# Interface edits in a minibinder against a Ruegeria DUF4178 protein

A glutamine in one of the target's loops lay between a helix and a strand of the starting binder, contacting both. The target was a DUF4178 domain-containing protein from Ruegeria, possibly a single domain of it, and the binder was a 93-residue minibinder. No design was made or assayed; all structures and binding effects were predicted.

Target sequence: MHDAPMLFGIGDYVELGSKTIQIVGHARFSYGRGFWDEFCGLSTTSETIWISVDEGDVILQTPVTGPAQPKFRPPFKPGETLEFDGTTYTVTEVEQAECVALRGQFDEELHVGETYDFVNASADGYALLSGEFWGKEAAWYTGRWHDPFGVQVVRPT

Starting binder sequence: MKKKVIEVEVDPKVDDKSLIKIANQLLQEIFSLDDILNAPKSEKGEADEISVIVKKPGGSPIYTNFQAPEGKFYTKEQVEKIKKIAKEFIKNQ

Predicted complex (target, then binder):
């Protein structure tokens, strides 16, 4: 199990692009042979922004809400195309994950030990479309990959 | 595995962005408690996870979760202390 310090954690401010994000929650997920971290952050206007960290790669994601949500559902195959909001995404990853740790503030109910299926699909311009599925529920996120060297971390006093 | 849920309710007039801010302030208040951050080693206790839910009528709740270290539990006293702090904090909002 990896419990070493991350790029950032709860209490830090992450500056990425033109956004300043207060990290308020941390969830860790496992897919068997590895893990990644999801951070719940708050923008300066108190909007929820999720940051995924997977082997140093940083992804900013926001939930897709309302009637525009994608209606795609499992099963997915790598290489399959998904059309969303005028962009063609190609499925790159189809996996199952388990939440193994969580601490802090979240805008959704998470449970340690709960599993879900997910799909990641990418498009030009570092664009990411992610779907998460558990039970009868689905959640969709749009996101963008960021250079980890462009991430600045500020720890408040 | 035992989860203790503590629900607190804000004034219905609080808008959603204010609800998130209030929940964040409550998180910081609880984080200032050394005994929560250093949960005692115990084979017996009230809960291995505490979820504090901040809600308003008609709004989406905000969840604040604390997970005890593996094999450890929060005591009944710790759970009641968090509950008291959450209720007093919200009363003063």

Each trial edited the best binder so far, termed the template, and was compared with it.

## Trial 1: Tyr63 to Leu

Tyr63 to Leu gave a far looser predicted binder than the template. In binder strand 3, Tyr63 had paired backbones with target Phe106 and packed against target Glu108 and Glu109. The variant could not be placed reliably, suggesting that leucine was a poor substitute for the broad ring.

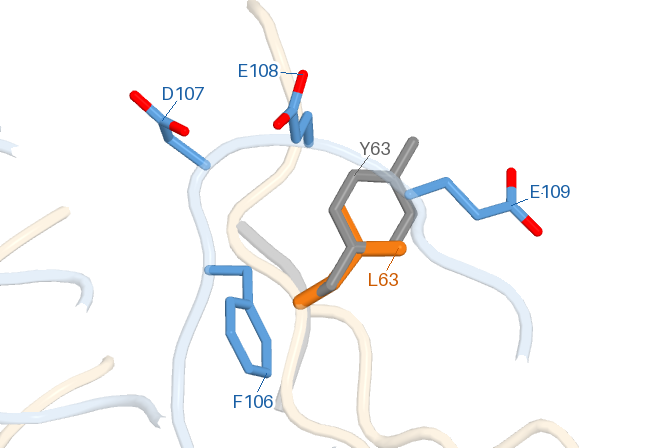
Tyr63 to Leu overlaid on the template's pose, with the old side chain gray, the new orange and target Phe106 to Glu109 blue. Here and below, any dashes link polar atoms that lie close in one sampled model; the text follows the consensus of the predictions, so the two can differ.

## Trial 2: Ile20 to Lys

Under Ile20 to Lys, interaction was predicted to be favoured, and the edit was carried forward. In helix 1, isoleucine had rested against target Leu42. Lysine kept the backbone hydrogen bond to target Gln105 and added bonds to target Thr48 and the Ser46 backbone. These probably outweighed the loss of Leu42 packing here and at binder Asn24.

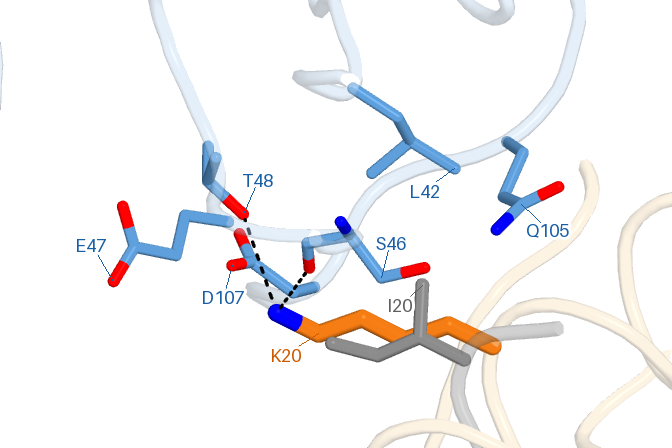
Ile20 to Lys beside target Leu42, Ser46, Thr48 and Gln105.

## Trial 3: Gln67 to Ile

With Gln67 to Ile in place, the binder was predicted to underperform the template severely. Gln67, in strand 3, had hydrogen-bonded to the backbone of target Leu102. An isoleucine side chain cannot do so, which may explain why no dependable binding geometry emerged.

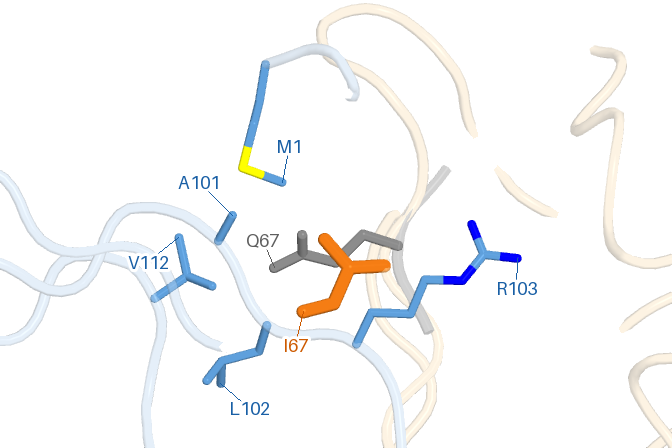
Gln67 to Ile overlaid on the template's pose near target Ala101, Leu102 and Arg103.

## Trial 4: Tyr63 to Leu

The modelled complex with Tyr63 to Leu, now alongside Lys20, was far less tight than the template's. Here tyrosine had also contacted target Asp107. The variant's placement was again uncertain, so Lys20 apparently could not compensate.

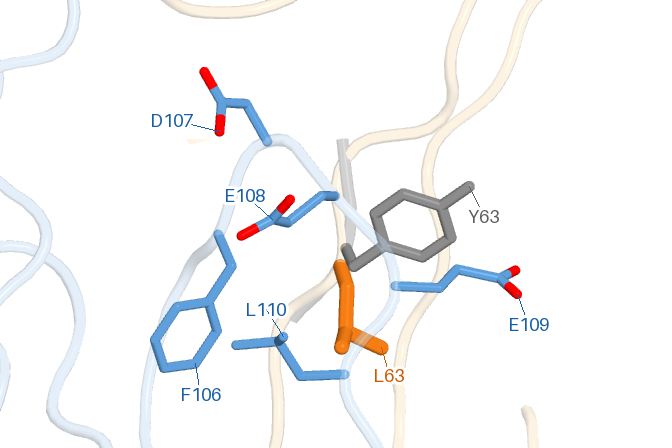
Tyr63 to Leu beside target Phe106 to Leu110.

## Trial 5: Lys3 to Val

Lys3 to Val gave about as tight a predicted binder as the template and was not kept. The hydrogen bond from this strand 1 residue to target His111 gave way to a glancing contact, while binder Thr64 gained packing against target Gln105. The bond seemed dispensable.

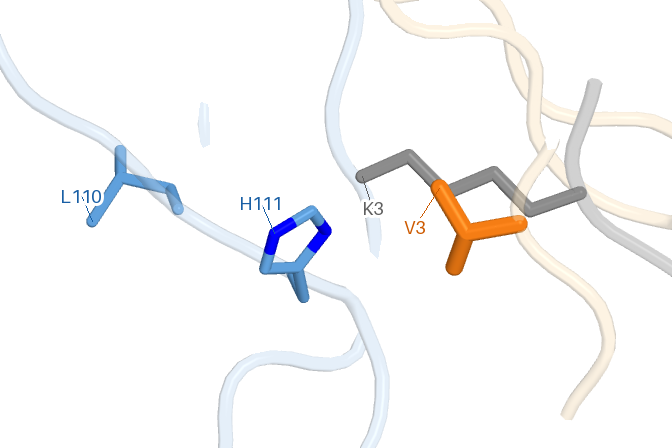
Lys3 to Val beside target Leu110 and His111.

## Trial 6: Asn65 to Glu

Under Asn65 to Glu, interaction was predicted to be strongly disfavoured. In strand 3, Asn65 had packed against target Leu102 and paired backbones with target Gly104. The variant yielded no trustworthy complex; a longer, charged side chain may have been hard to accommodate where the backbones met.

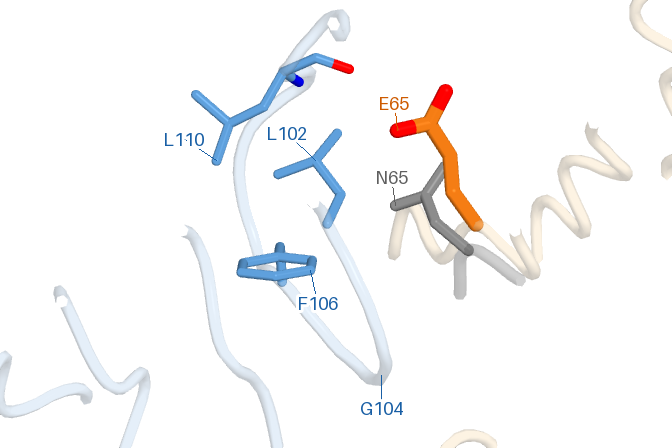
Asn65 to Glu overlaid on the template's pose near target Leu102, Gly104 and Phe106.

## Trial 7: Ile62 to His

With Ile62 to His, predicted binding fell far below the template's. This strand 3 isoleucine had lain against target Gln105 and Asp107. The variant had no reliable placement, perhaps because a rigid, polar ring fitted poorly there.

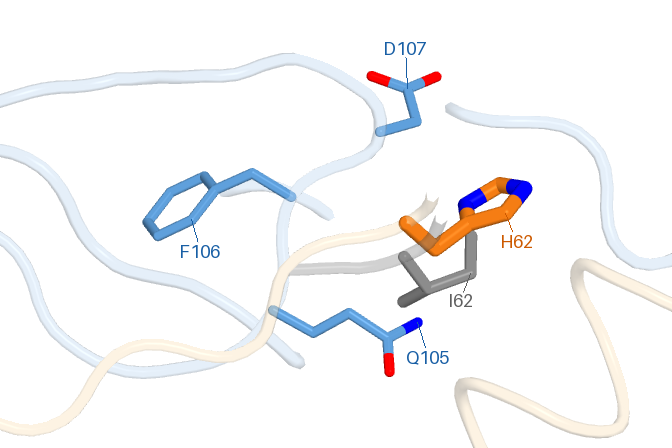
Ile62 to His beside target Gln105, Phe106 and Asp107.

## Trial 8: Thr64 to Leu

The Thr64 to Leu variant was computed to bind more tightly and became the template. In strand 3, threonine had only grazed target Gly104 and Gln105, whereas leucine packed against Gln105. A larger, nonpolar side chain plausibly suited this position.

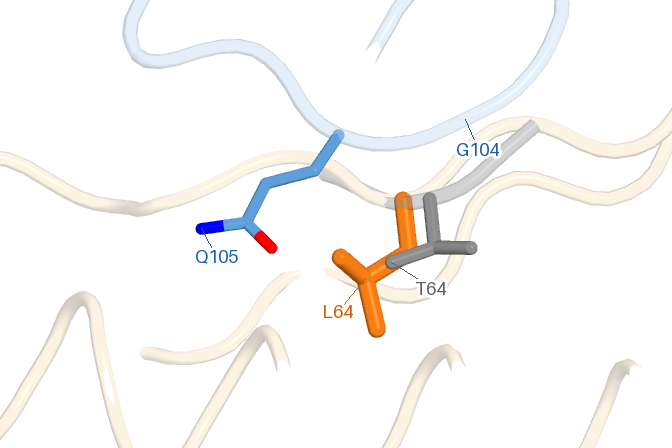
Thr64 to Leu beside target Gly104 and Gln105.

## Trial 9: Lys20 to Leu

Lys20 to Leu produced a far looser predicted binder than the template. Leucine could not supply lysine's side-chain hydrogen bonds to target Ser46 and Thr48, and its binding mode was unresolved. That loss probably contributed, although the contacts did not explain the severity, since the starting isoleucine also lacked these bonds.

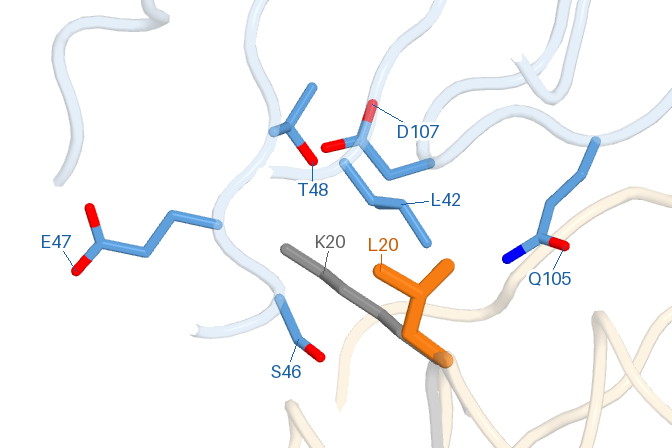
Lys20 to Leu overlaid on the template's pose near target Leu42, Ser46 and Thr48.

## Trial 10: Asn24 to Thr

Under Asn24 to Thr, predicted interaction was essentially unaffected, and the template stood. This helix 1 position kept its hydrogen bonds to target Gln105 but lost that to target Gln22. Binder Lys3 and Lys17 also lost contacts with target His111 and Thr45, respectively, apparently at little cost.

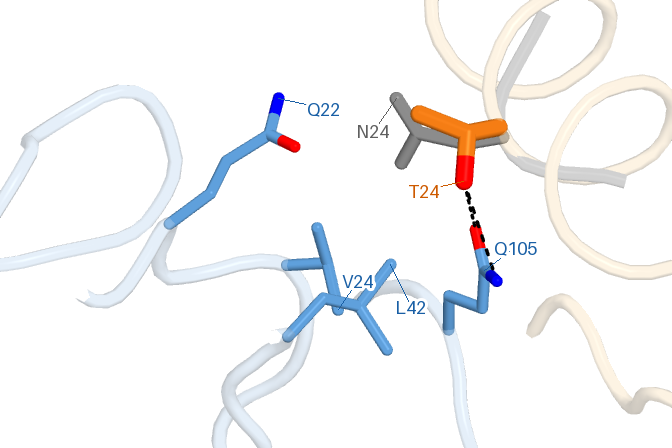
Asn24 to Thr beside target Gln22 and Gln105.

## Trial 11: Leu64 to Ile

With Leu64 to Ile in place, the binder was predicted to match the template, which was retained. Isoleucine gave up packing against target Gln105 and merely brushed Gly104, while binder Asn65 gained contact with target Phe106. Nonpolar bulk may therefore have mattered more than the particular Gln105 contact.

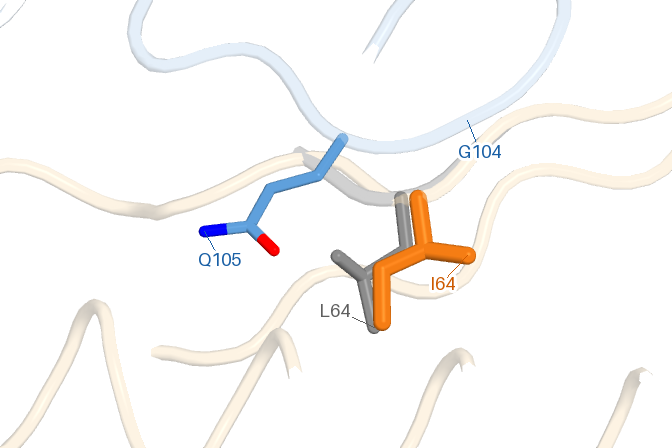
Leu64 to Ile beside target Gly104 and Gln105.

## Trial 12: Lys20 to His

The modelled Lys20 to His complex was about as tight as the template's, and lysine stayed. Histidine preserved contacts with target Leu42, Thr48 and Gln105 but not the Ser46 bond. Packing elsewhere shifted from target Thr45 and Asp107 to Phe106. Hydrogen bonding to Thr48, shared by lysine and histidine, may have set both above isoleucine and leucine.

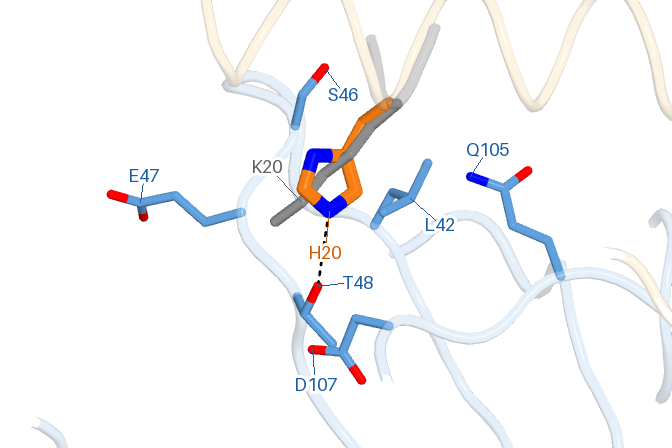
Lys20 to His beside target Leu42, Ser46, Thr48 and Gln105.

## Trial 13: Leu27 to Ile and Gln67 to Glu

Leu27 to Ile with Gln67 to Glu gave a looser predicted binder than the template. In helix 1, Ile27 kept contact with target Gly104 and added Gln105, while binder Lys17 lost its packing against target Thr45. Glu67, lacking glutamine's amide donor, lost the bond to the target Leu102 backbone. That was a plausible cause, consistent with trial 3, but neither edit was isolated.

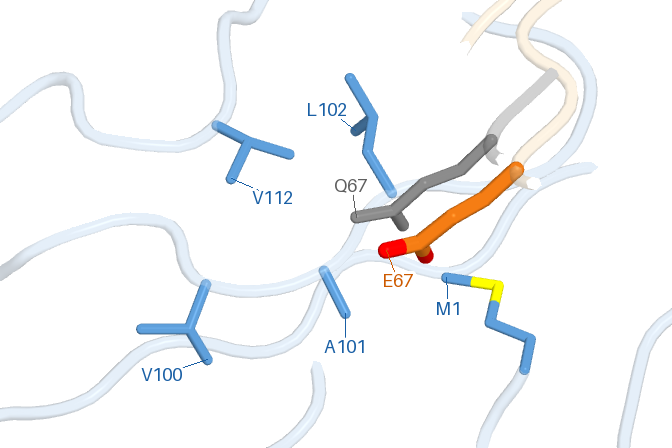
Gln67 to Glu beside target Val100, Ala101 and Leu102.

## Trial 14: Lys17 to Thr and Glu49 to Gln

Under Lys17 to Thr and Glu49 to Gln, interaction was predicted to be favoured, and both entered the template. In helix 1, Thr17 largely withdrew from target Thr45 and Ser46. In strand 2, Gln49 packed against target Val112, which glutamate had scarcely reached. A neutral amide may have suited that nonpolar neighbour, but either edit could have brought the gain.

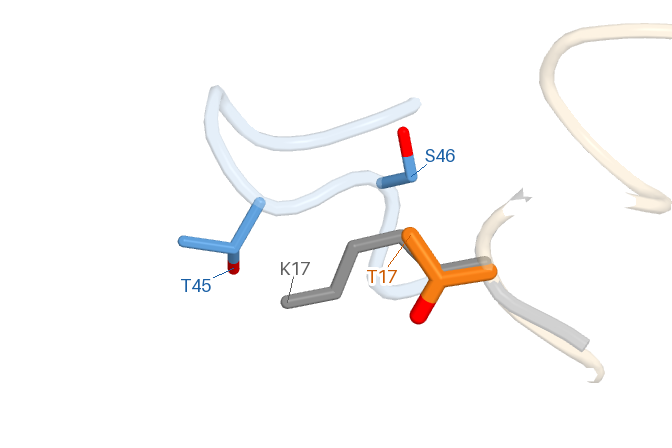
Lys17 to Thr beside target Thr45 and Ser46.

## Trial 15: Tyr63 to Phe and Leu64 to Pro

With Tyr63 to Phe and Leu64 to Pro, the binder was predicted to fall far short of the template. The original pair had contacted target Gln105 through Glu109; the variant could not be positioned with confidence. Proline may have distorted strand 3, although the missing tyrosine hydroxyl could also have mattered.

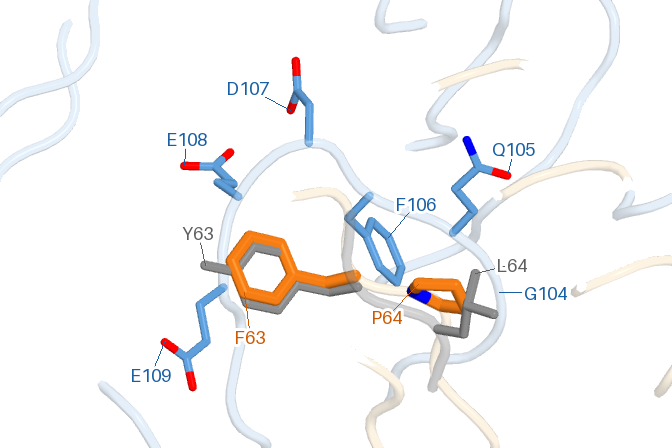
Tyr63 to Phe and Leu64 to Pro beside target Gly104 to Glu109.

## Trial 16: Ile62 to Pro and Tyr63 to Phe

The variant combining Ile62 to Pro and Tyr63 to Phe was computed to bind far less tightly than the template. Pro62 lost the packing against target Gln105. Yet Phe63 kept the backbone pairing with target Phe106 and packed against Leu102, Phe106, Glu108 and Glu109, while binder Asn65 gained a bond to the target Leu102 backbone. The contacts did not explain so large a loss, and neither edit could be blamed alone.

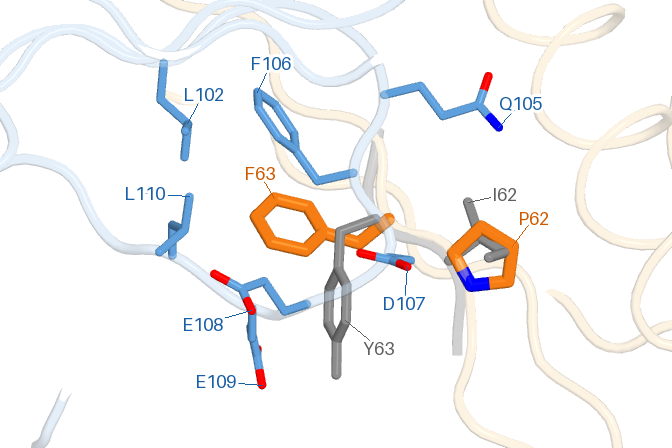
Ile62 to Pro and Tyr63 to Phe beside target Leu102 and Gln105 to Leu110.

## Trial 17: Ile62 to Met

Ile62 to Met yielded about as tight a predicted binder as the template and was not adopted. Packing moved from target Gln105 to Asp107, suggesting that a flexible, nonpolar chain could adapt where histidine had not.

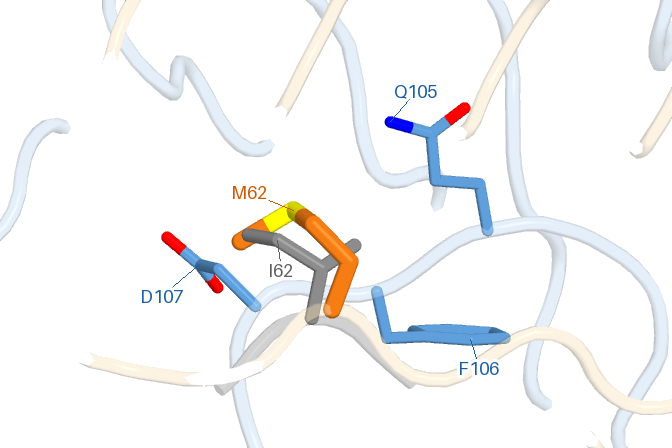
Ile62 to Met beside target Gln105, Phe106 and Asp107.

## Trial 18: Ala23 to Gln

Under Ala23 to Gln, interaction was predicted to be strongly disfavoured. In helix 1, alanine had made only faint contact with target Gln105. No reliable complex emerged, possibly because the larger side chain crowded that residue.

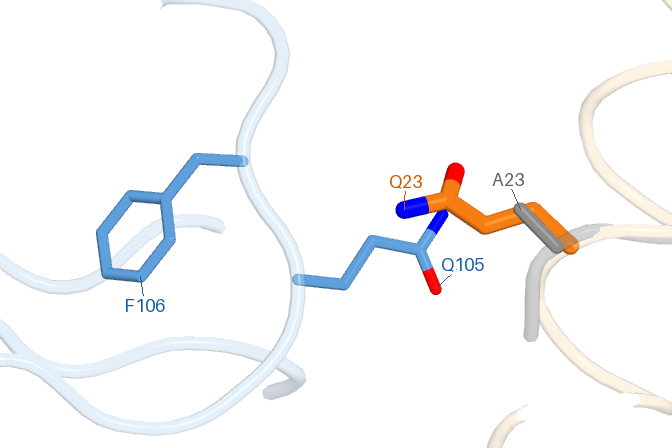
Ala23 to Gln overlaid on the template's pose near target Gln105 and Phe106.

## The design with Lys17 to Thr, Ile20 to Lys, Glu49 to Gln and Thr64 to Leu

The trial 14 design was the best overall, with a confidently modelled interface and far better predicted binding than the start.

Final binder sequence: MKKKVIEVEVDPKVDDTSLKKIANQLLQEIFSLDDILNAPKSEKGEADQISVIVKKPGGSPIYLNFQAPEGKFYTKEQVEKIKKIAKEFIKNQ

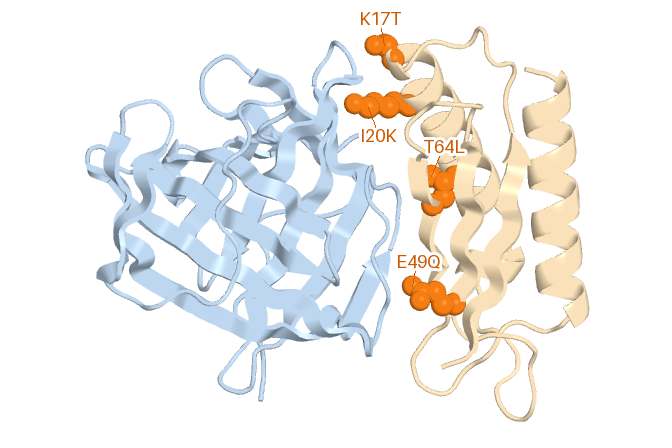
The whole final complex, with the target pale blue, the binder pale orange and side chains differing from the start as orange spheres.

The predictions favoured a binder that flanked target Gln105 with a strand and a helix. In strand 3, Tyr63 and Asn65 paired backbones with target Phe106 and Gly104, and the Gln67 amide bonded to the target Leu102 backbone. Nonpolar side chains suited binder positions 62 (isoleucine or methionine) and 64 (leucine or isoleucine).

In helix 1, position 20 did best with lysine or histidine bonded to target Thr48; in the final model, Lys20 also formed a salt bridge with target Asp107. Asparagine or threonine at position 24 could bond to target Gln105, while binder Leu27 and Phe31 covered target Gly104 and Ile10.

The predictions argued against binder leucine at 20 or 63, glutamine in place of the small Ala23, histidine at 62, glutamate at 65 and loss of the amide at 67. Prolines in strand 3 also looked unfavourable, although they were tried only alongside Tyr63 to Phe.